# A helical minibinder against a Ureaplasma thioredoxin

The target is a thioredoxin family protein from Ureaplasma, or possibly one domain of it.

Target sequence: MLKMLSKEDNLDALLATSQEKPLLLVFSATWCPPCRMLAKEIERLDDEMHGDEYNIVKVDVDQFNSLASQYGVSSIPSSFFIKNKEIVENKVGFMDINTLLVKLNKLK

Starting binder, 89 residues: NRRIRQTRQLIRHQRDFYAETLVIQAETPREIREAKRLRRRNHGRRGEEISERIETLQGRLRFATGNLPVNVRAIRELRRLLRALLAAQ

Predicted starting complex, target first:
């Protein structure tokens, strides 16, 4: 599943899905060119992977400023690799599809 | 070479990001001050919309500022990678 976080979403429920499959949480903004480049790699990953293997939630920091602060995000793009409701790793900056796959597969 | 093209493209995106963060730092403080003036004159739903705008602008300024050193480091690292890729041809 690949989606943009909306105000109607239950973030706790989304985090709970990380007990069954890896969750990638990505903080970004529309005014951030490398965020757009990372989004293209994520779309390729979603197209090339079975949609059942990973959950990917994108967060627009302009809409979710408080959530970004709670995660200690000061730079974008920032990606959080989550399993069993715990942050296993976080990375700041661009990642290509191969890097994304290596990190997500380690959490299976 | 696809790796060379991708690396050049990423350098351009990081430079554009650096330029955008400088524009935000230069212009956003004034936008915040203007929005705060409007907030004092507006109440109810209109006032709440202006408050949300202020929070968005404040957050954007914070992220632009935090990203400046990250952008500089990323550009340096990518230029180093590009030189290595070109030397390997």

The site surrounds the target's W31, C32, P33 and P34. Helical M37 and R36 lie to one side, and loops carrying V61, D62, V73 to I76 and F94 fill out the surface. The binder meets it with two helices. All structures and binding outcomes here are computed, and none is measured.

Each step mutates the template, meaning the best design so far. Mutated residues are always the binder's.

## Helix 1 and the target's prolines

Step 1 is A19→R, at a helix 1 position with no steady hold on the target. Predicted binding is unchanged, and the template stays. The arginine finds no lasting partner either, which probably explains why the added charge matters so little.

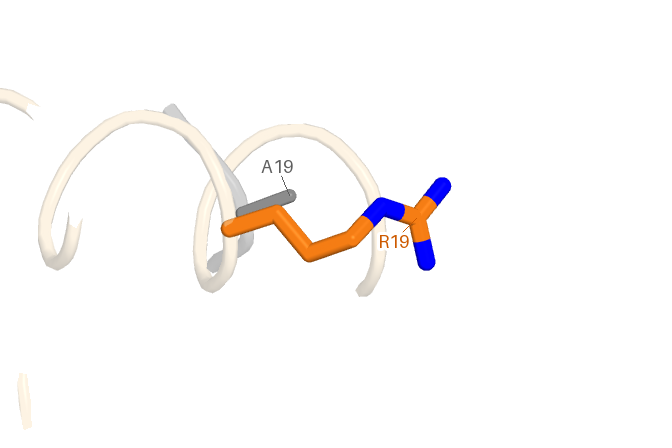
A19→R, with no target residue near enough to draw; close-ups show the old side chain in gray, the new one in orange and target residues in blue. Throughout, dashed lines are the polar contacts of just the one model drawn; the text counts only contacts that most of the models share.

Step 2, F17→I, replaces a ring that lies against the target's W31, C32, P33, P34 and I76. The variant scores below the template and is dropped. Isoleucine keeps the prolines but loses the rest, and the binder's Q9 and L10 leave target M37, although its H13 and E20 pick up contacts. A short, branched side chain probably cannot cover this nonpolar patch as a broad ring does.

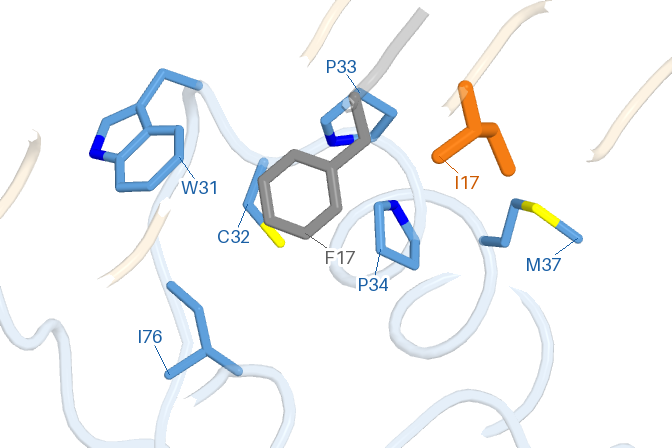
F17→I beside target W31, C32, P33, P34, M37 and I76.

## Helix 2, from target W31 to the S75 loop

Step 3 makes R60→K in helix 2, where the arginine rests on target W31 and forms a salt bridge with target D62. The variant is expected to be a weaker binder and is not kept. Lysine still reaches W31, but the bridge is gone. Positive charge alone seems insufficient: arginine's longer reach and flat, hydrogen-bonding tip probably let it serve both partners at once.

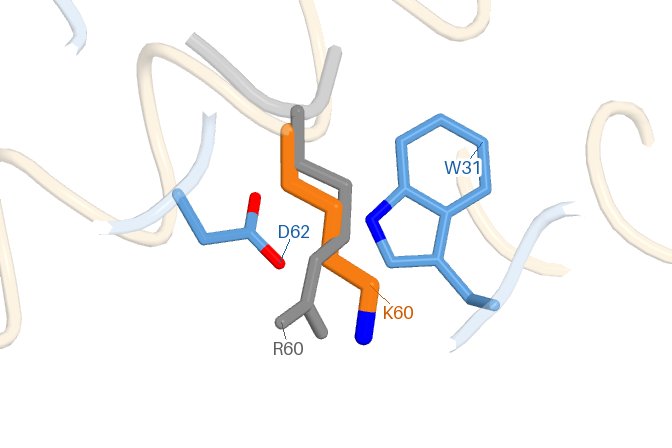
R60→K with target W31 and D62.

Step 4 combines L10→V/E20→Q/R62→I/F63→D. In helix 1, L10 contacts target M37 and F94, and E20 grazes W31. In helix 2, R62 hydrogen-bonds to target N65, while F63 sits among W31, V61, A68, V73, S74 and I76. The calculation strongly disfavors the set, which is discarded, and yields no reliable pose. Putting a charged aspartate in the largely nonpolar pocket of F63 is a likely cause, but the mutations cannot be separated.

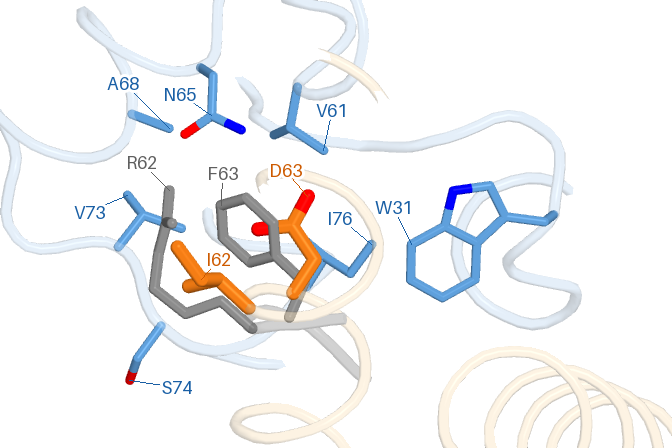
F63→D and R62→I laid onto the earlier pose, with target W31, V61, N65, A68, V73, S74 and I76.

In step 5, G66→A adds a methyl group to a helix 2 residue whose backbone hydrogen-bonds to target S75. The variant scores level with the template, which stays. Alanine touches target S74 in place of that bond. The binder's V70 and H13 gain contacts, while its F63 loses target I76 and its Q14 loses P34, so gains and losses may cancel.

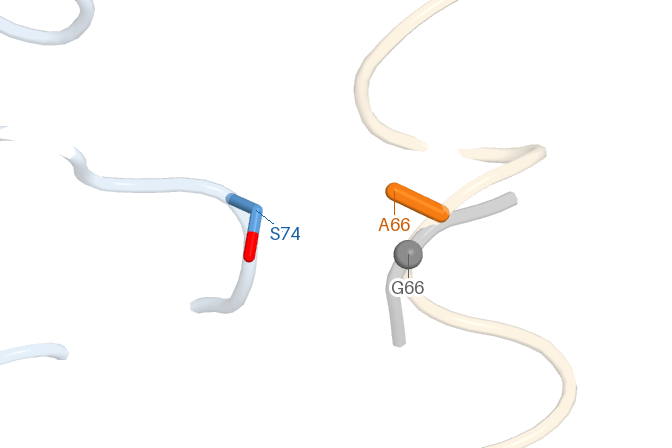
G66→A next to target S74.

Step 6 is N67→D/A74→Q, both in helix 2. N67 lies against target S75 and hydrogen-bonds to the backbone of I76, whereas A74 has no steady contact. Predicted binding is improved, and this becomes the template. D67 keeps the backbone bond, adds a hydrogen bond to S75 and leans on I76. Q74 just reaches the target's K91 to F94. The pose also shifts, taking the binder's Q9 and L10 off target M37 and bringing H13 and F17 onto it. A carboxylate is a good acceptor for hydroxyl and backbone NH groups, which may help, but neither mutation is tested alone.

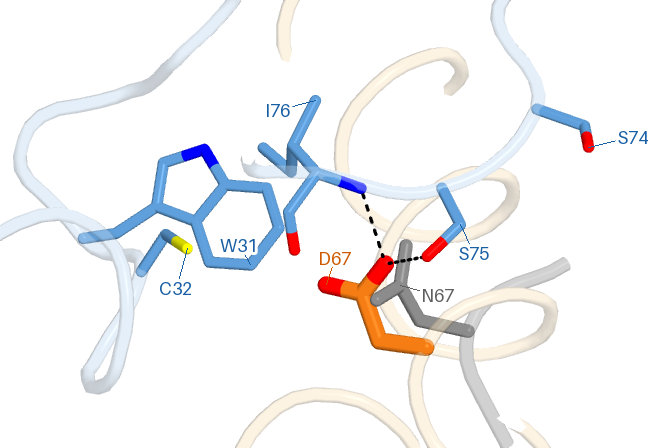
N67→D with target W31, C32, S74, S75 and I76.

Step 7, R60→I/R62→I, removes two helix 2 arginines. R60 holds target W31 and D62, and R62 now only skims N65 and S74. The variant scores far below the template, cannot be placed with confidence and is dropped. Isoleucine cannot form a salt bridge, so step 3 makes position 60 the likelier culprit, though R62→I may contribute.

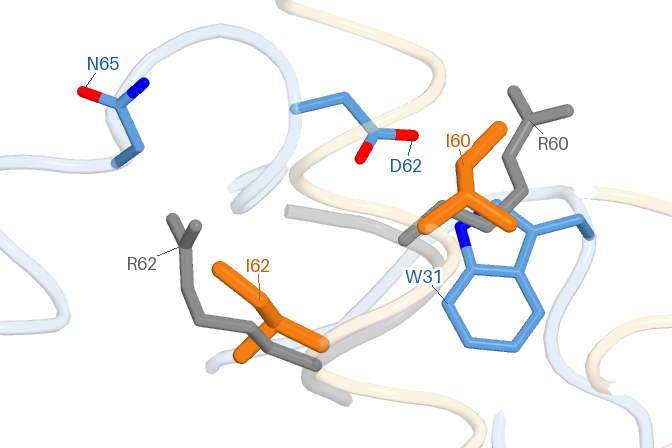
R60→I and R62→I with target W31, D62 and N65.

## Both helices around target W31

Step 8 makes H13→I/E20→Y/E55→D/R60→Q. H13 touches target M37, and E20 now lies on P33 and pairs with R36. E55 in helix 2 has no steady partner, and R60 spans target W31 and D62. Predicted binding is sharply reduced, so the template stands. I13 spreads over P33, P34 and M37, Y20 and Q60 both contact W31, and D55 brushes N65. Both salt bridges are lost, however, and the binder's I24 and T56 let go of target W31 and D62. The added nonpolar contact apparently does not make up for these losses.

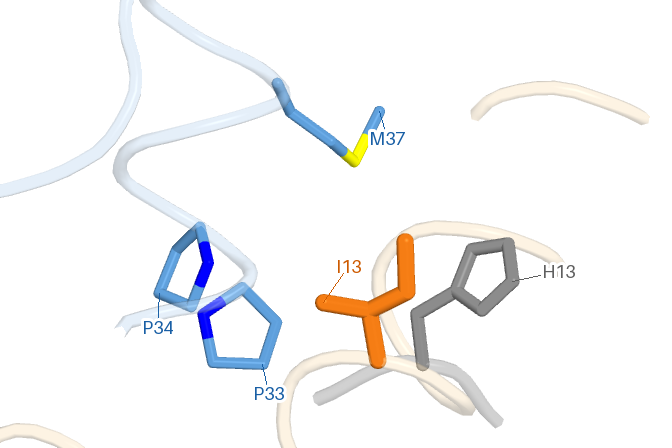
H13→I with target P33, P34 and M37, the old binder laid onto the new pose.

Step 9 is F17→W/E20→A/A64→Y/D67→N. F17 covers target P33, P34 and M37, and E20 contacts P33 and R36. A64 in helix 2 sits against W31, and D67 bonds to S75 and I76. This variant is expected to be a much weaker binder and is set aside, with no dependable pose to inspect. Larger rings at 17 and 64 may crowd the site, and the salt bridge from position 20 is no longer possible, but no single cause is established.

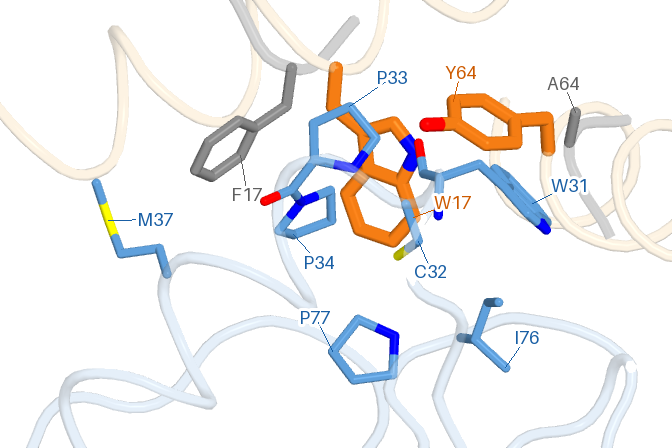
F17→W and A64→Y laid onto the earlier pose, with target W31, C32, P33, P34, M37, I76 and P77.

Step 10 stays within helix 2: G59→S/R60→W/R62→L/D67→V. G59 and R62 both lightly touch target N65, with R62 also near S74. R60 engages target W31 and D62, and D67 engages S75 and I76. The set is heavily disfavored by the calculation and goes no further. Its placement is uncertain, but tryptophan cannot replace the salt bridge and valine's side chain cannot hydrogen-bond, so two polar anchors probably go together.

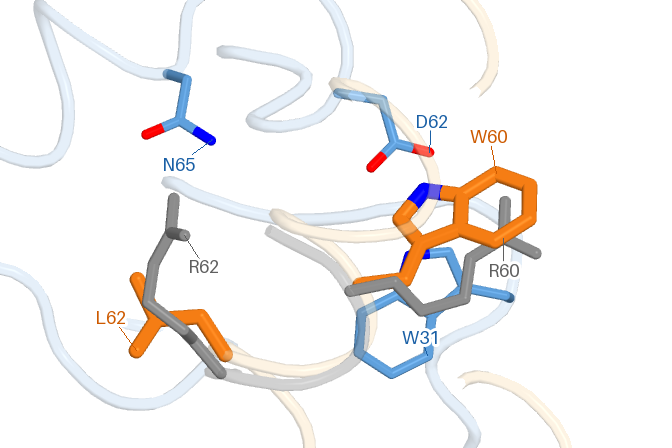
R60→W and R62→L laid onto the earlier pose, with target W31, D62 and N65.

## The rim near target M37, F94 and S75

Step 11, L10→V/D67→E, shortens the leucine touching target F94 and lengthens the acid bonded to S75 and I76. Predicted binding is about the same, and the template is retained. In a shifted pose, V10 reaches both M37 and F94, and E67 preserves the hydrogen bonds. The binder's Q6 gains target F94, while its E20 loses the bridge to R36 and its A64 leaves W31. Keeping each side chain's chemical character may be why the pair is tolerated.

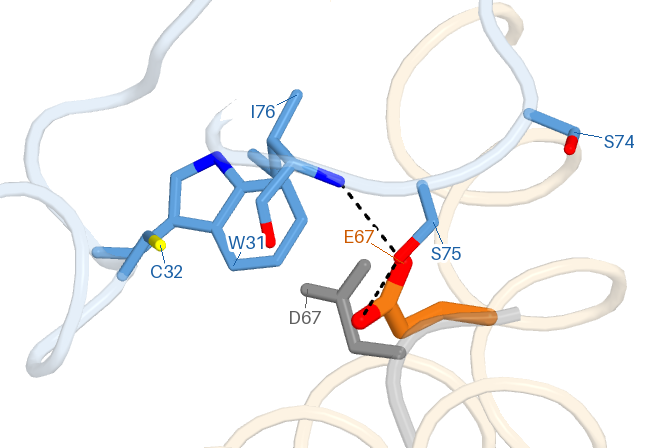
D67→E with target W31, C32, S74, S75 and I76.

Step 12 makes N71→L at a helix 2 position with no steady target contact. The variant scores above the template and replaces it. Leucine makes only glancing contact with target P34, which hardly explains the gain. A nonpolar neighbor may suit the proline, and leucine's greater preference for helices could also steady the binder.

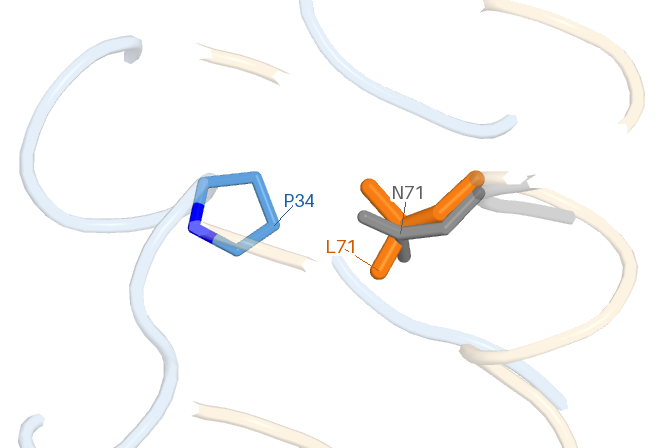
N71→L near target P34.

Step 13 combines H13→E/Q14→L/G66→A/L86→E. H13 rests on target M37, Q14 grazes F94, G66 grazes S74 and S75, and L86, late in helix 2, has no steady contact. The result is expected to be a stronger binder and becomes the template. E13 stays on M37, L14 brushes it, A66 settles against S75, and E86 remains without a partner. The binder's L10 regains M37 and its L71 closes on P34, though its R62 loses a hydrogen bond to target N65. Snugger nonpolar packing may be responsible, but no one mutation earns the credit, and G66→A alone was neutral on an earlier template.

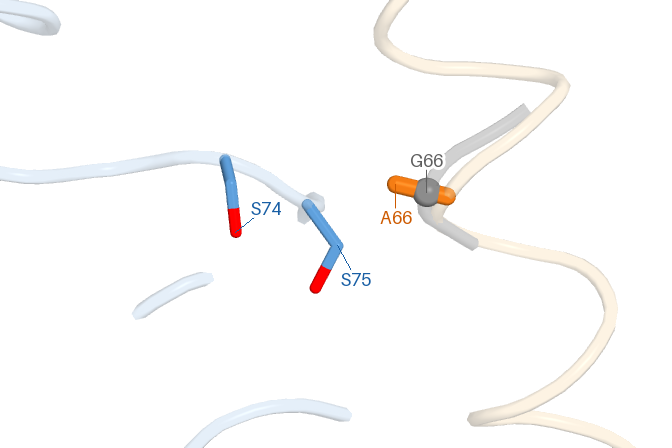
G66→A with target S74 and S75.

## The central contacts at target W31 and P33

Step 14 is L14→V/F63→L. L14 only skims target M37, whereas F63 nestles among W31, V61 and V73 to I76. Predicted binding is greatly reduced, no trustworthy pose emerges, and the variant is dropped. Leucine is nonpolar too, so the pocket may need the size and flatness of a ring. The valine at 14, less suited to a helix, could share the blame.

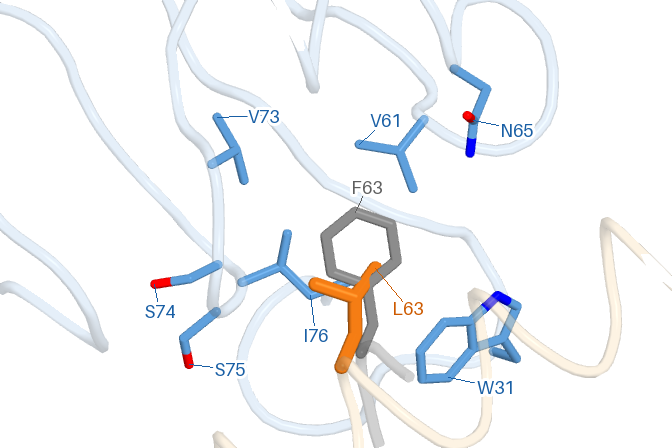
F63→L with target W31, V61, N65, V73, S74, S75 and I76.

Step 15 makes E20→Y/R60→T. E20 lies on target P33 and pairs with R36, and R60 lies on W31 and pairs with D62. The variant scores far below the template and is not carried forward. Its pose is unresolved, but neither new residue is charged. As in step 8, the loss of both salt bridges is a plausible reason.

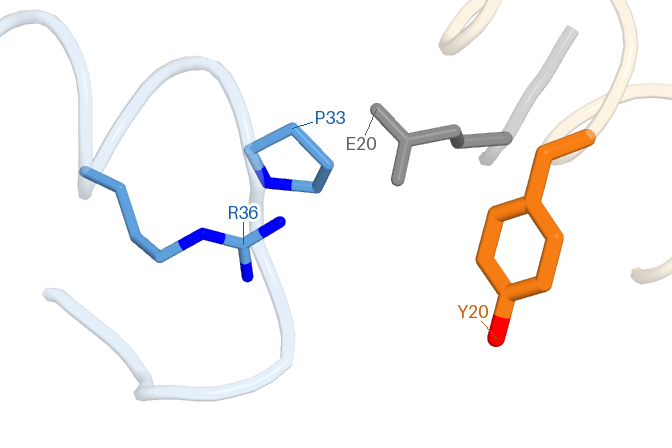
E20→Y with target P33 and R36.

Step 16, A64→G, removes the methyl group that touches target W31. The calculation strongly disfavors it, and the template is unchanged. With no reliable pose, the cause can only be inferred: glycine may leave a gap beside the tryptophan and loosen helix 2 between the binder's R60 and D67.

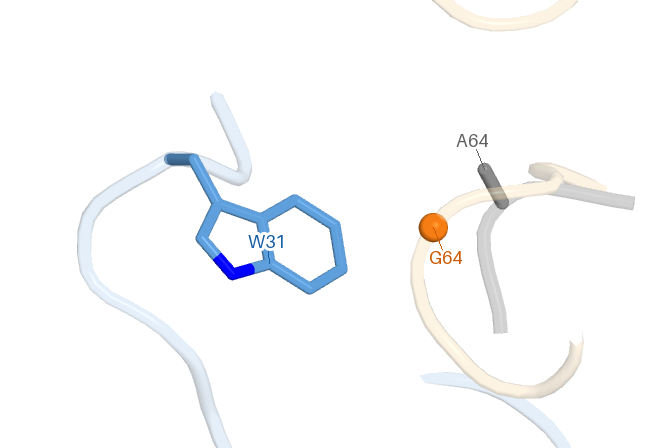
A64→G beside target W31.

## What the target wants from a binder

The best design is the step 13 template, carrying H13→E/Q14→L/G66→A/N67→D/N71→L/A74→Q/L86→E. It is expected to be a much stronger binder than the start, and its interface is predicted with confidence.

Final sequence: NRRIRQTRQLIRELRDFYAETLVIQAETPREIREAKRLRRRNHGRRGEEISERIETLQGRLRFATADLPVLVRQIRELRRLLRALEAAQ

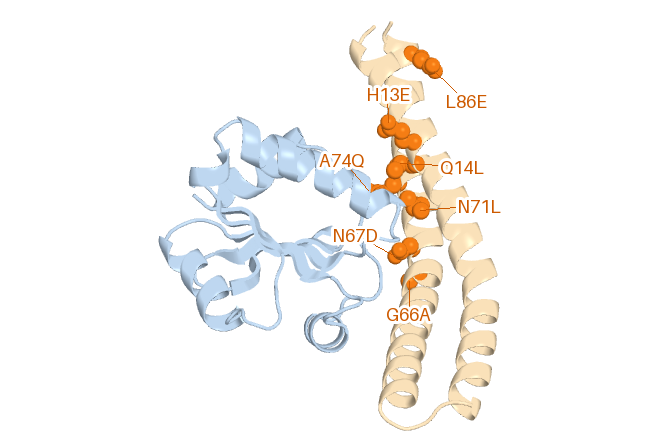
The final complex, with the target in pale blue, the binder in pale orange and side chains that differ from the start as orange spheres.

The predictions favor enclosing target W31 with the binder's I24, R60, F63 and A64. Position 60 does best as arginine, which also pairs with target D62, and position 64 as alanine. Phenylalanine is favored at 17, over the target's prolines, and at 63, in the pocket beside V73 and I76, although 63 is only changed alongside other mutations.

Around this core, the better-scoring designs have an acid at 67 facing target S75 and the I76 backbone, and glutamate at 20 facing R36. Leucine is favored at 71, beside P34. A nonpolar residue at 10 covers target M37 and F94, and Q74 hydrogen-bonds to the F94 backbone in the final model.

The calculations argue against shrinking either phenylalanine, replacing R60 even with lysine, putting glycine at 64, or trading the charged anchors for nonpolar bulk.